# Side-chain replacements in a minibinder against a Helicobacter pylori periplasmic protein

The target is a periplasmic binding family protein from Helicobacter pylori, possibly a single domain of it. Its site is a largely helical, mostly nonpolar surface bordered by loops.

Target sequence: MDNFGLKYVKFGRADISVEKIVKENPEIIFIWWISPLSPEDVLNNPKFSTIKAIKNKQVYKLPTMDIGGPRAPLISLYIALKAHPEAFKGVDINAMIKDYYKVVFGLNDTEIEPFLWH

Starting binder, 93 residues in four helices: MSELEKFLYNAARFIPDPEEREEALRDFERFVRIRRRLASSREAREFGLAGLSREDLDLVDSFLRRIAEVFTRFAEDKGAAEEFMRLYRRAQA

Predicted complex (target, then binder):
Amino acid sequence: MDNFGLKYVKFGRADISVEKIVKENPEIIFIWWISPLSPEDVLNNPKFSTIKAIKNKQVYKLPTMDIGGPRAPLISLYIALKAHPEAFKGVDINAMIKDYYKVVFGLNDTEIEPFLWH
Amino acid sequence: MSELEKFLYNAARFIPDPEEREEALRDFERFVRIRRRLASSREAREFGLAGLSREDLDLVDSFLRRIAEVFTRFAEDKGAAEEFMRLYRRAQA
């Protein structure tokens, strides 16, 4: 019953150990936005060198947004787009992000820029 | 509808349980009305959600959490993501 071709781990939480991450051997790693780590810090850490995500350079830092708040659909969609980019071909996610923040949070273009996905 | 609204609408349609789906579609209609009020209000744009009642804030939060659950399936089920995108693309034709 494992329809997962993809596993992921969030870094920067106190309850996640190096041993657990290595055991899970995720195919993609998402770093929580509050963490001081960059994707390069994770990619270059020798303790993680055997992990699939490191070997395949599938390490991303989540945009500056809370996972459990009104931004939850955008985070869930971001993860899905990174997991299956071919399924979502042609989707302009940044246009959706701009529209969401302008309407729901009242932000202008300058304030939205840090939330855009790359 | 904006592209975001189309995405949210089709996510609600993608809910498999008929009762949950119908409820989500009603919530979507209310969400769109709330969103239009936010778009037309200078006070709301300046302070974000400050112009909304507690009931409207709870609806926005509840609806968007339900949609997030739909999108979460896509990371774990490529087939669901592909089927959703077929639905979404047909809705644009």
């Amino acid at each position: 019953m494992d329809n997962f071709g993809l596993k992921y781990v969030k870094f920067g939480r106190a309850d996640i150990s190096v041993e657990k991450i290595v055991k899970e051997n995720p195919e993609i790693i998402f770093i929580w936005w509050i963490s001081p780590l960059s994707p390069e810090d994770v990619l270059n850490n020798p303790k993680f060198s055997t992990i699939k995500a490191i070997k395949n350079k599938q390490v991303y830092k989540l945009p500056t947004m809370d996972i459990g708040g009104p931004r939850a659909p955008l985070i869930s969609l971001y993860i899905a787009l990174k997991a299956h980019p071919e399924a979502f071909k042609g989707v302009d996610i940044n246009a959706m992000i701009k529209d969401y923040y302008k309407v729901v949070f009242g932000l202008n273009d300058t304030e939205i820029e840090p939330f855009l996905w790359h | 509808m904006s592209e975001l609204e189309k995405f949210l609408y089709n996510a609600a349609r993608f809910i498999p349980d008929p009762e949950e789906r119908e409820e989500a579609l009603r919530d979507f209609e209310r969400f769109v009305r709330i969103r239009r009020r936010l778009a037309s209000s200078r006070e709301a744009r300046e302070f974000g959600l400050a112009g909304l009642s507690r009931e409207d804030l709870d609806l926005v939060d509840s609806f968007l959490r339900r949609i997030a659950e739909v999108f979460t399936r896509f990371a774990e089920d490529k087939g669901a993501a592909e089927e959703f995108m077929r639905l979404y693309r047909r809705a644009q034709a």

All structures and binding outcomes here are computational estimates, and none has been measured. Each step replaces binder residues in the reference, meaning the best design so far, which changes only when a variant improves on it.

## The central helix and the preceding loop

Step 1 changes leucine 38 to phenylalanine and alanine 68 to phenylalanine. Relative to the reference, the pair is predicted to disfavor complex formation. Leu38, in helix 2, rests on target Val103, while Ala68, in the central helix 3, lies against target Ala72 and Pro73 and forms a backbone hydrogen bond to Ser76. The variant yields no reliable pose, so crowding by the rings is only a conjecture.

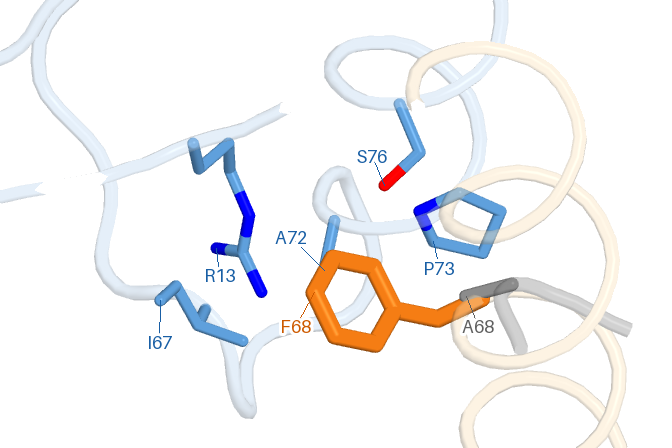
Alanine 68 to phenylalanine near target Ala72, Pro73 and Ser76, with the old side chain gray, the new one orange and target residues blue. Dashes in these pictures mark polar contacts in a single prediction; only those that persist from model to model count as bonds in the text.

Step 2 changes glycine 48 to asparagine and leucine 49 to valine, making predicted binding essentially no different. In this loop, Asn48 reaches target Phe105, which glycine only grazes, while the shorter Val49 gives up leucine's contact with target Val104. Gain and loss may cancel.

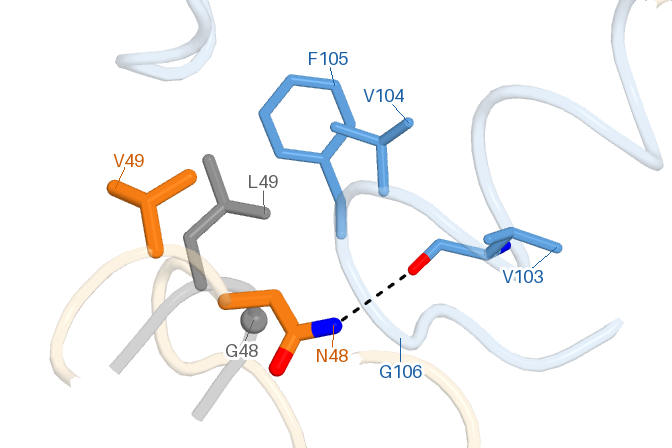
Glycine 48 to asparagine and leucine 49 to valine, beside target Val104 and Phe105.

## The flanks around target His84 and Asp99

Step 3 changes aspartate 58 to glutamate, phenylalanine 74 to leucine and lysine 78 to glutamate. The variant is predicted to bind tighter and becomes the reference. Position 58 makes no lasting contact either way. Leu74, late in helix 3, keeps the backbone hydrogen bond to target His84 and the contact with Phe88, and Glu78, in helix 4, still lies against His84. Binder Ala75 newly meets target Ile79, and binder Ala81 meets His84, suggesting closer seating that cannot be assigned to one replacement.

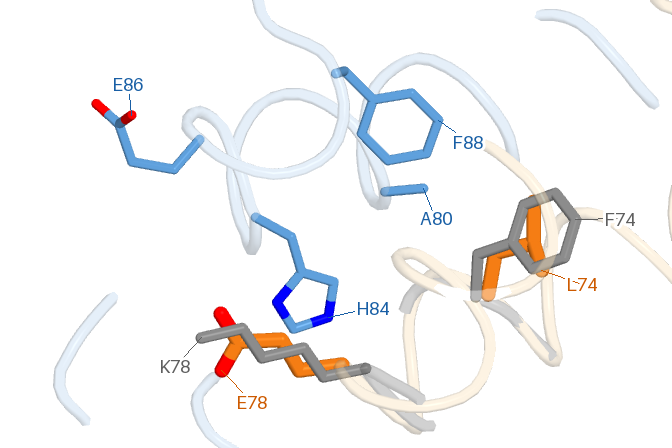
Phenylalanine 74 to leucine and lysine 78 to glutamate, near target His84 and Phe88.

Step 4 changes glutamate 3 to valine and arginine 35 to serine. Modelled binding is better, and both are carried forward. In helix 1, Glu3 hardly reaches target Met96, whereas Val3 nestles against Met96 and Asp99, with a backbone hydrogen bond to the latter. In helix 2, Ser35 forfeits arginine's salt bridge to target Asp99 and its contact with Val103. Removing an acid near Asp99 and adding nonpolar surface may outweigh that loss.

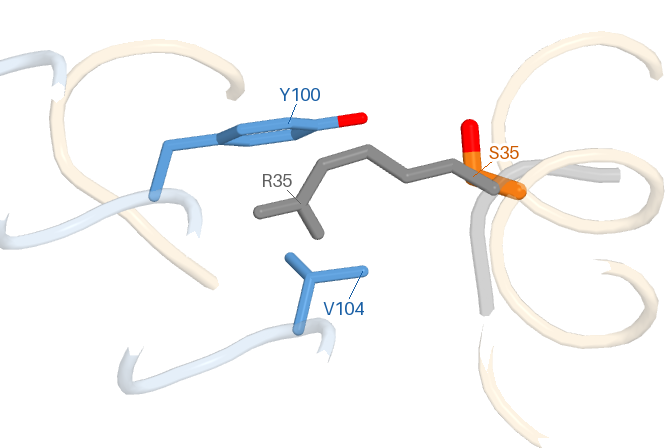
Arginine 35 to serine near target Tyr100 and Val104, with the old binder laid onto the new pose.

## Helix 3 and its junction with helix 4

Step 5 changes alanine 75 to glycine, glutamate 78 to alanine and arginine 89 to histidine. The variant loses to the reference on predicted affinity. Gly75 retains the backbone bond to target His84 but lacks the methyl group that fits against Tyr8, Ile79 and Ala80. Ala78 still touches His84, while His89, in helix 4, drops arginine's hydrogen bond to the backbone of target Lys89. Either loss could contribute.

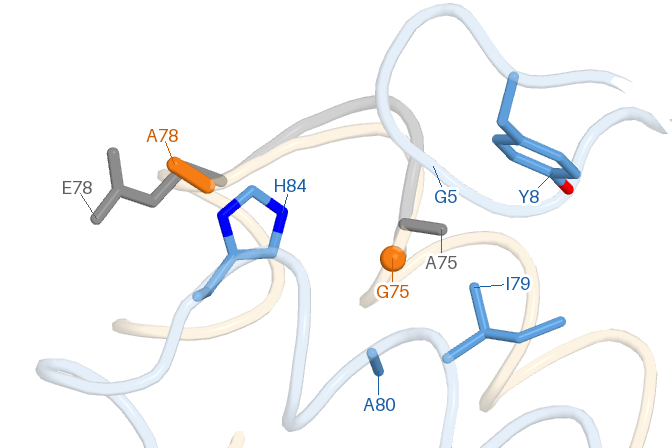
Alanine 75 to glycine and glutamate 78 to alanine, with target Tyr8, Ile79, Ala80 and His84.

Step 6 changes glutamate 76 to serine and glutamate 78 to aspartate, which in the model seems to disfavor complex formation. Ser76 loses the contact with target Leu6, and Asp78 the contact with target His84. Reach may matter, although the even shorter Ala78 does touch His84, so aspartate's charge close to the backbone may also be unsuitable.

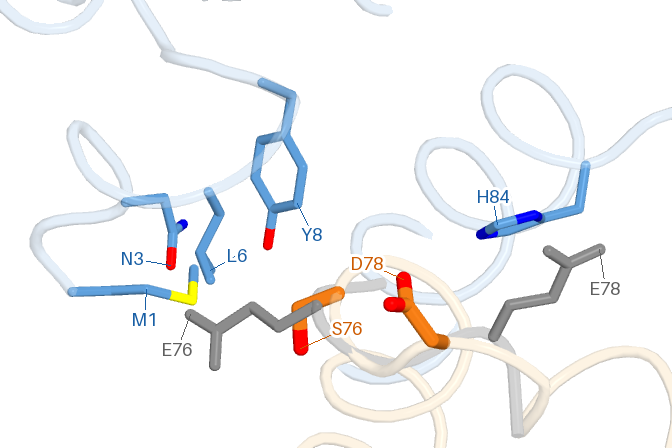
Glutamate 76 to serine and glutamate 78 to aspartate, near target Leu6 and His84.

Step 7 changes phenylalanine 71 to threonine and aspartate 77 to isoleucine, making predicted binding much weaker. The Phe71 ring spans target Pro73, Ser76 and Leu77, whereas threonine reaches only Ser76. Loop position 77 has little contact either way, though binder Glu78 also leaves target His84. Lost nonpolar coverage at 71 is the likelier cause.

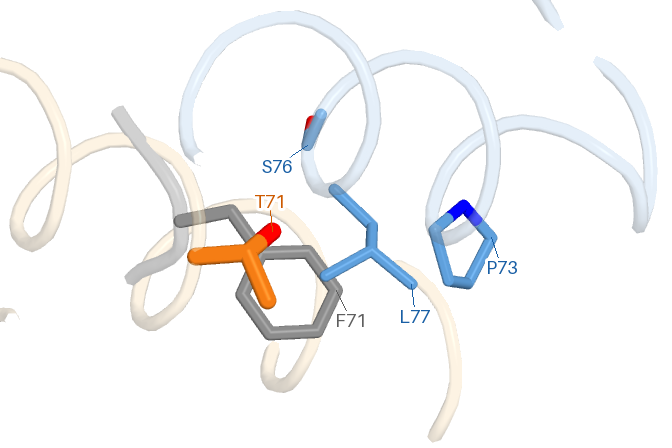
Phenylalanine 71 to threonine, facing target Pro73, Ser76 and Leu77.

Step 8 changes serine 2 to tyrosine, serine 35 to tyrosine and alanine 75 to phenylalanine. The variant is expected to bind far more weakly. Near the binder's N terminus, Tyr2 keeps target Asp99 but loses Tyr100 and Val103. Tyr35 picks up Val103, and Phe75 adds target Ala83 to alanine's partners, while binder Glu76 leaves target Leu6. These contacts hardly explain so large a drop, though the rings may strain a close fit.

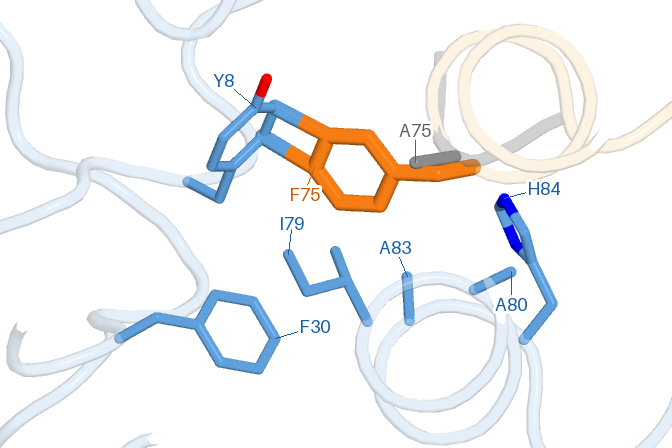
Alanine 75 to phenylalanine, among target Tyr8, Ile79, Ala80, Ala83 and His84.

Step 9 changes asparagine 10 to phenylalanine and glutamate 78 to lysine. Computed binding is essentially unaffected. Position 10, in helix 1, stays clear of the target, and Lys78 lies against target His84 as glutamate does, although binder Ala75 and Glu76 lose target Tyr8 and Leu6, respectively. The sign of the charge at 78 appears to matter little.

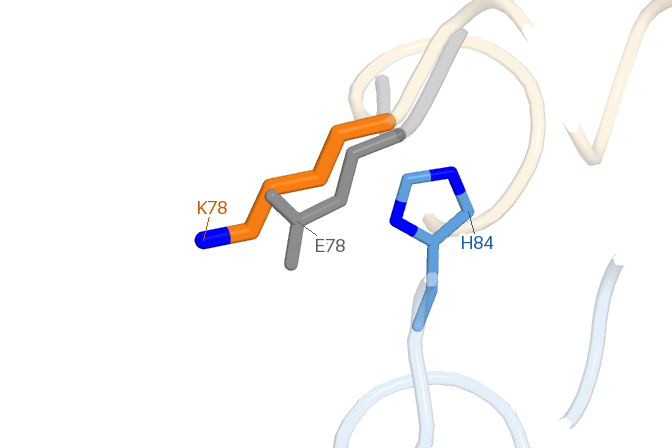
Glutamate 78 to lysine, beside target His84.

## The patches around target Pro70 and Phe88

Step 10 changes leucine 64 to phenylalanine and alanine 81 to aspartate. The variant loses heavily on predicted affinity. Leu64, in helix 3, covers target Pro70 and Pro73, but Phe64 meets Ser76 in a different pose. Ala81 sits against target His84 and Phe88, whereas Asp81 only brushes Glu86 and Ala87. Either added bulk or a charge facing an aromatic surface could displace the binder.

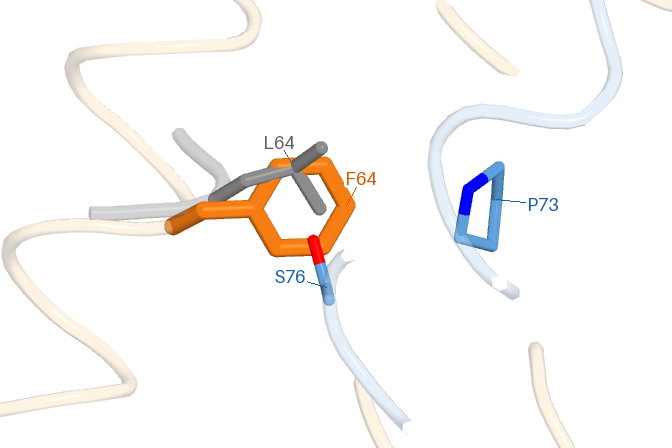
Leucine 64 to phenylalanine near target Pro73 and Ser76, with the old binder laid onto the new pose.

Step 11 changes aspartate 77 to asparagine, glutamate 78 to aspartate and phenylalanine 84 to leucine. Together they are predicted to disfavor complex formation. Asn77 and Asp78 both fail to hold target His84, while binder position 84, in helix 4, skims target Phe88 before and after. The pose shifts, taking binder Leu64 off target Pro70 and binder Ala68 and Phe71 off Pro73. Binder Leu8 and Phe31 move onto that patch, apparently without compensating.

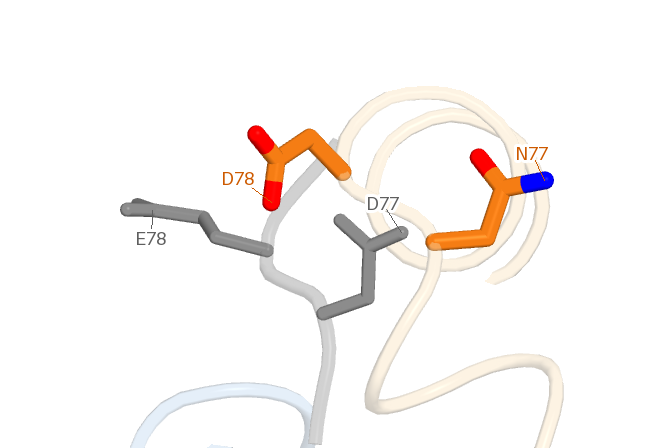
Glutamate 78 to aspartate and aspartate 77 to asparagine, with the old binder laid onto the new pose and no target residue close enough to draw.

Step 12 changes alanine 39 to phenylalanine and leucine 74 to lysine, making modelled binding much weaker. Ala39, in helix 2, tucks against target Val104 and Phe105, whereas Phe39 meets Pro70. Lys74 loses the backbone bond to target His84 and scarcely reaches Phe88. The pose shifts, and binder Thr72 loses its hydrogen bond to target Ser76. Both bulk at 39 and charge at 74 plausibly disturb the fit.

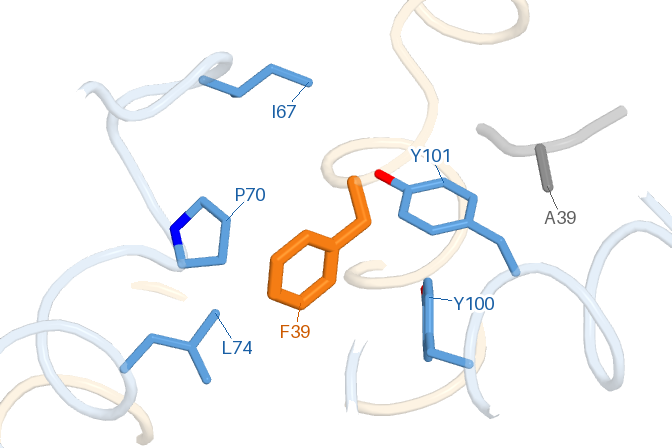
Alanine 39 to phenylalanine near target Pro70 and Tyr100, with the old binder laid onto the new pose.

## The loop between helices 2 and 3

Step 13 changes phenylalanine 47 to proline and leucine 49 to phenylalanine. The variant is predicted to bind tighter and becomes the reference. Phe47 has no persistent partner, but Pro47 rests on target Phe115. Leu49 by now only grazes target Gly68, whereas Phe49 lies against Pro70 and Phe105. Proline may stiffen the loop while the larger ring fills a nonpolar recess.

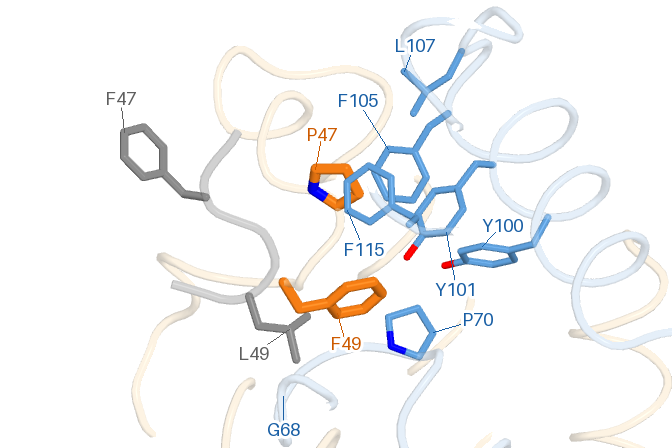
Leucine 49 to phenylalanine and phenylalanine 47 to proline, with target Pro70, Phe105 and Phe115.

Step 14 changes proline 47 to alanine and aspartate 61 to leucine. Predicted binding is worse. Ala47 loses target Phe115, and binder Phe49 comes off target Phe105, although binder Arg45 now meets it. Position 61, in helix 3, loses only a marginal contact with target Ile67. This is consistent with proline organizing the loop, without isolating its effect.

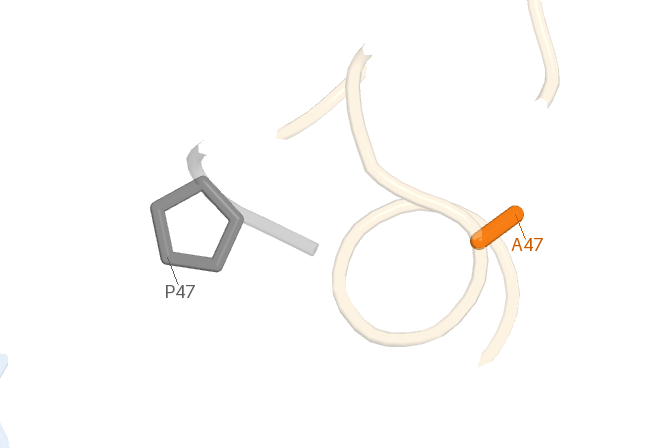
Proline 47 to alanine, with the old binder laid onto the new pose and no target residue close enough to draw.

## The faces of helices 1 to 3

Step 15 changes valine 3 to threonine, phenylalanine 7 to methionine and aspartate 61 to phenylalanine. The variant roughly ties on predicted affinity. Thr3 keeps target Met96 and the backbone bond to Asp99, and its hydroxyl adds a hydrogen bond to that acid. Met7, in helix 1, retains target Leu77 and Met96 but loses Val91, while Phe61 gains target Gly68. The exchanges seem to balance.

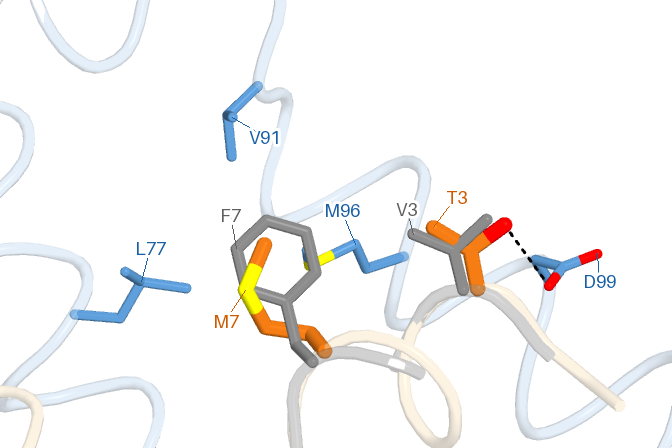
Phenylalanine 7 to methionine and valine 3 to threonine, with target Leu77, Val91, Met96 and Asp99.

Step 16 changes leucine 64 to methionine and leucine 74 to isoleucine, which is predicted to strongly disfavor complex formation. In a shifted pose, Met64 leaves target Pro70 and Pro73 for Ala72, Ile75 and Ser76. Ile74 loses target His84 and Phe88, and binder Phe49 loses target Pro70 and Phe105. Both replacements remain hydrophobic, so shape probably matters at one or both positions.

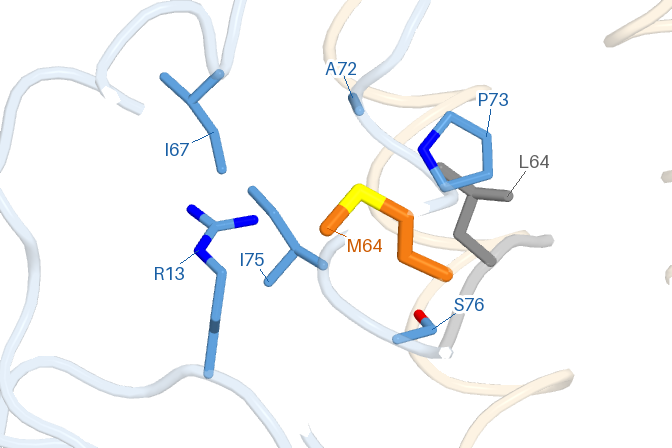
Leucine 64 to methionine near target Ala72, Pro73, Ile75 and Ser76, with the old binder laid onto the new pose.

Step 17 changes leucine 8 to glutamate and alanine 39 to glutamine, making expected binding much weaker. In helix 1, Glu8 loses leucine's faint contact with target Pro73. Gln39 trades target Val104 and Phe105 for Val103, and binder Ser2 and Val3 lose their packing against target Asp99. As in step 12, position 39 may lack room, though the new charge at 8 could also unsettle helix 1.

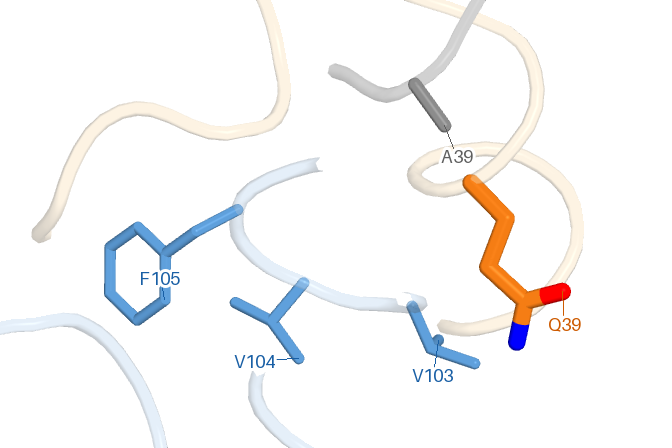
Alanine 39 to glutamine, facing target Val103, Val104 and Phe105.

Step 18 changes leucine 4 to methionine and arginine 36 to leucine. Variant and reference are predicted to bind about the same. Met4, in helix 1, preserves leucine's contacts with target Pro70, Leu74, Met96 and Tyr100, suggesting that either nonpolar chain suits this pocket. Leu36, in helix 2, gives up arginine's contact with target Val104 at no evident cost.

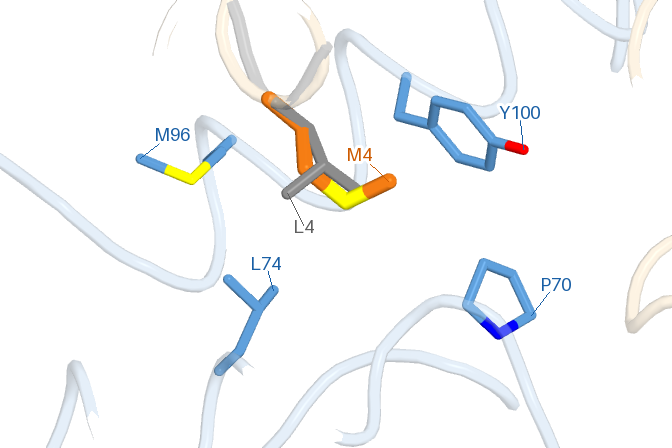
Leucine 4 to methionine, among target Pro70, Leu74, Met96 and Tyr100.

## The interface as a whole

The best design is that of step 13, which also carries the replacements of steps 3 and 4. It is predicted to bind far better than the starting binder, with a confidently modelled interface.

Final binder: MSVLEKFLYNAARFIPDPEEREEALRDFERFVRISRRLASSREAREPGFAGLSREDLELVDSFLRRIAEVFTRLAEDEGAAEEFMRLYRRAQA

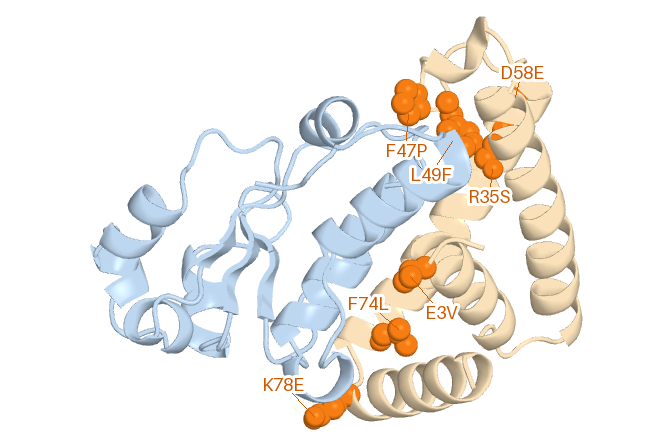
The final complex, with the target pale blue, the binder pale orange and side chains that differ from the start as orange spheres.

Because the replacements come in groups, individual preferences remain inferences. The predictions favor a closely fitted helix 3, with binder Leu64, Ala68 and Phe71 covering the target's Pro70, Pro73 and Leu77 patch and binder Thr72 hydrogen bonding to target Ser76. Around target His84 and Phe88, they favor leucine at binder position 74, alanine at 75 and 81, and glutamate or lysine at 78.

On the other flank, they favor valine or threonine at binder position 3, leucine or methionine at 4 and phenylalanine or methionine at 7, all facing target Met96. Binder Ala39, Pro47 and Phe49 suit the nonpolar surface of target Val104, Phe105 and Phe115, and the salt bridge to target Asp99 appears dispensable.

The predictions argue against enlarging binder alanines 39, 68, 75 and 81, shrinking Phe71, Ala75 or Pro47, and placing aspartate at 78 or charge at 8, 74 or 81. They also caution against assuming that any hydrophobic side chain can stand in for binder Leu64 or Leu74.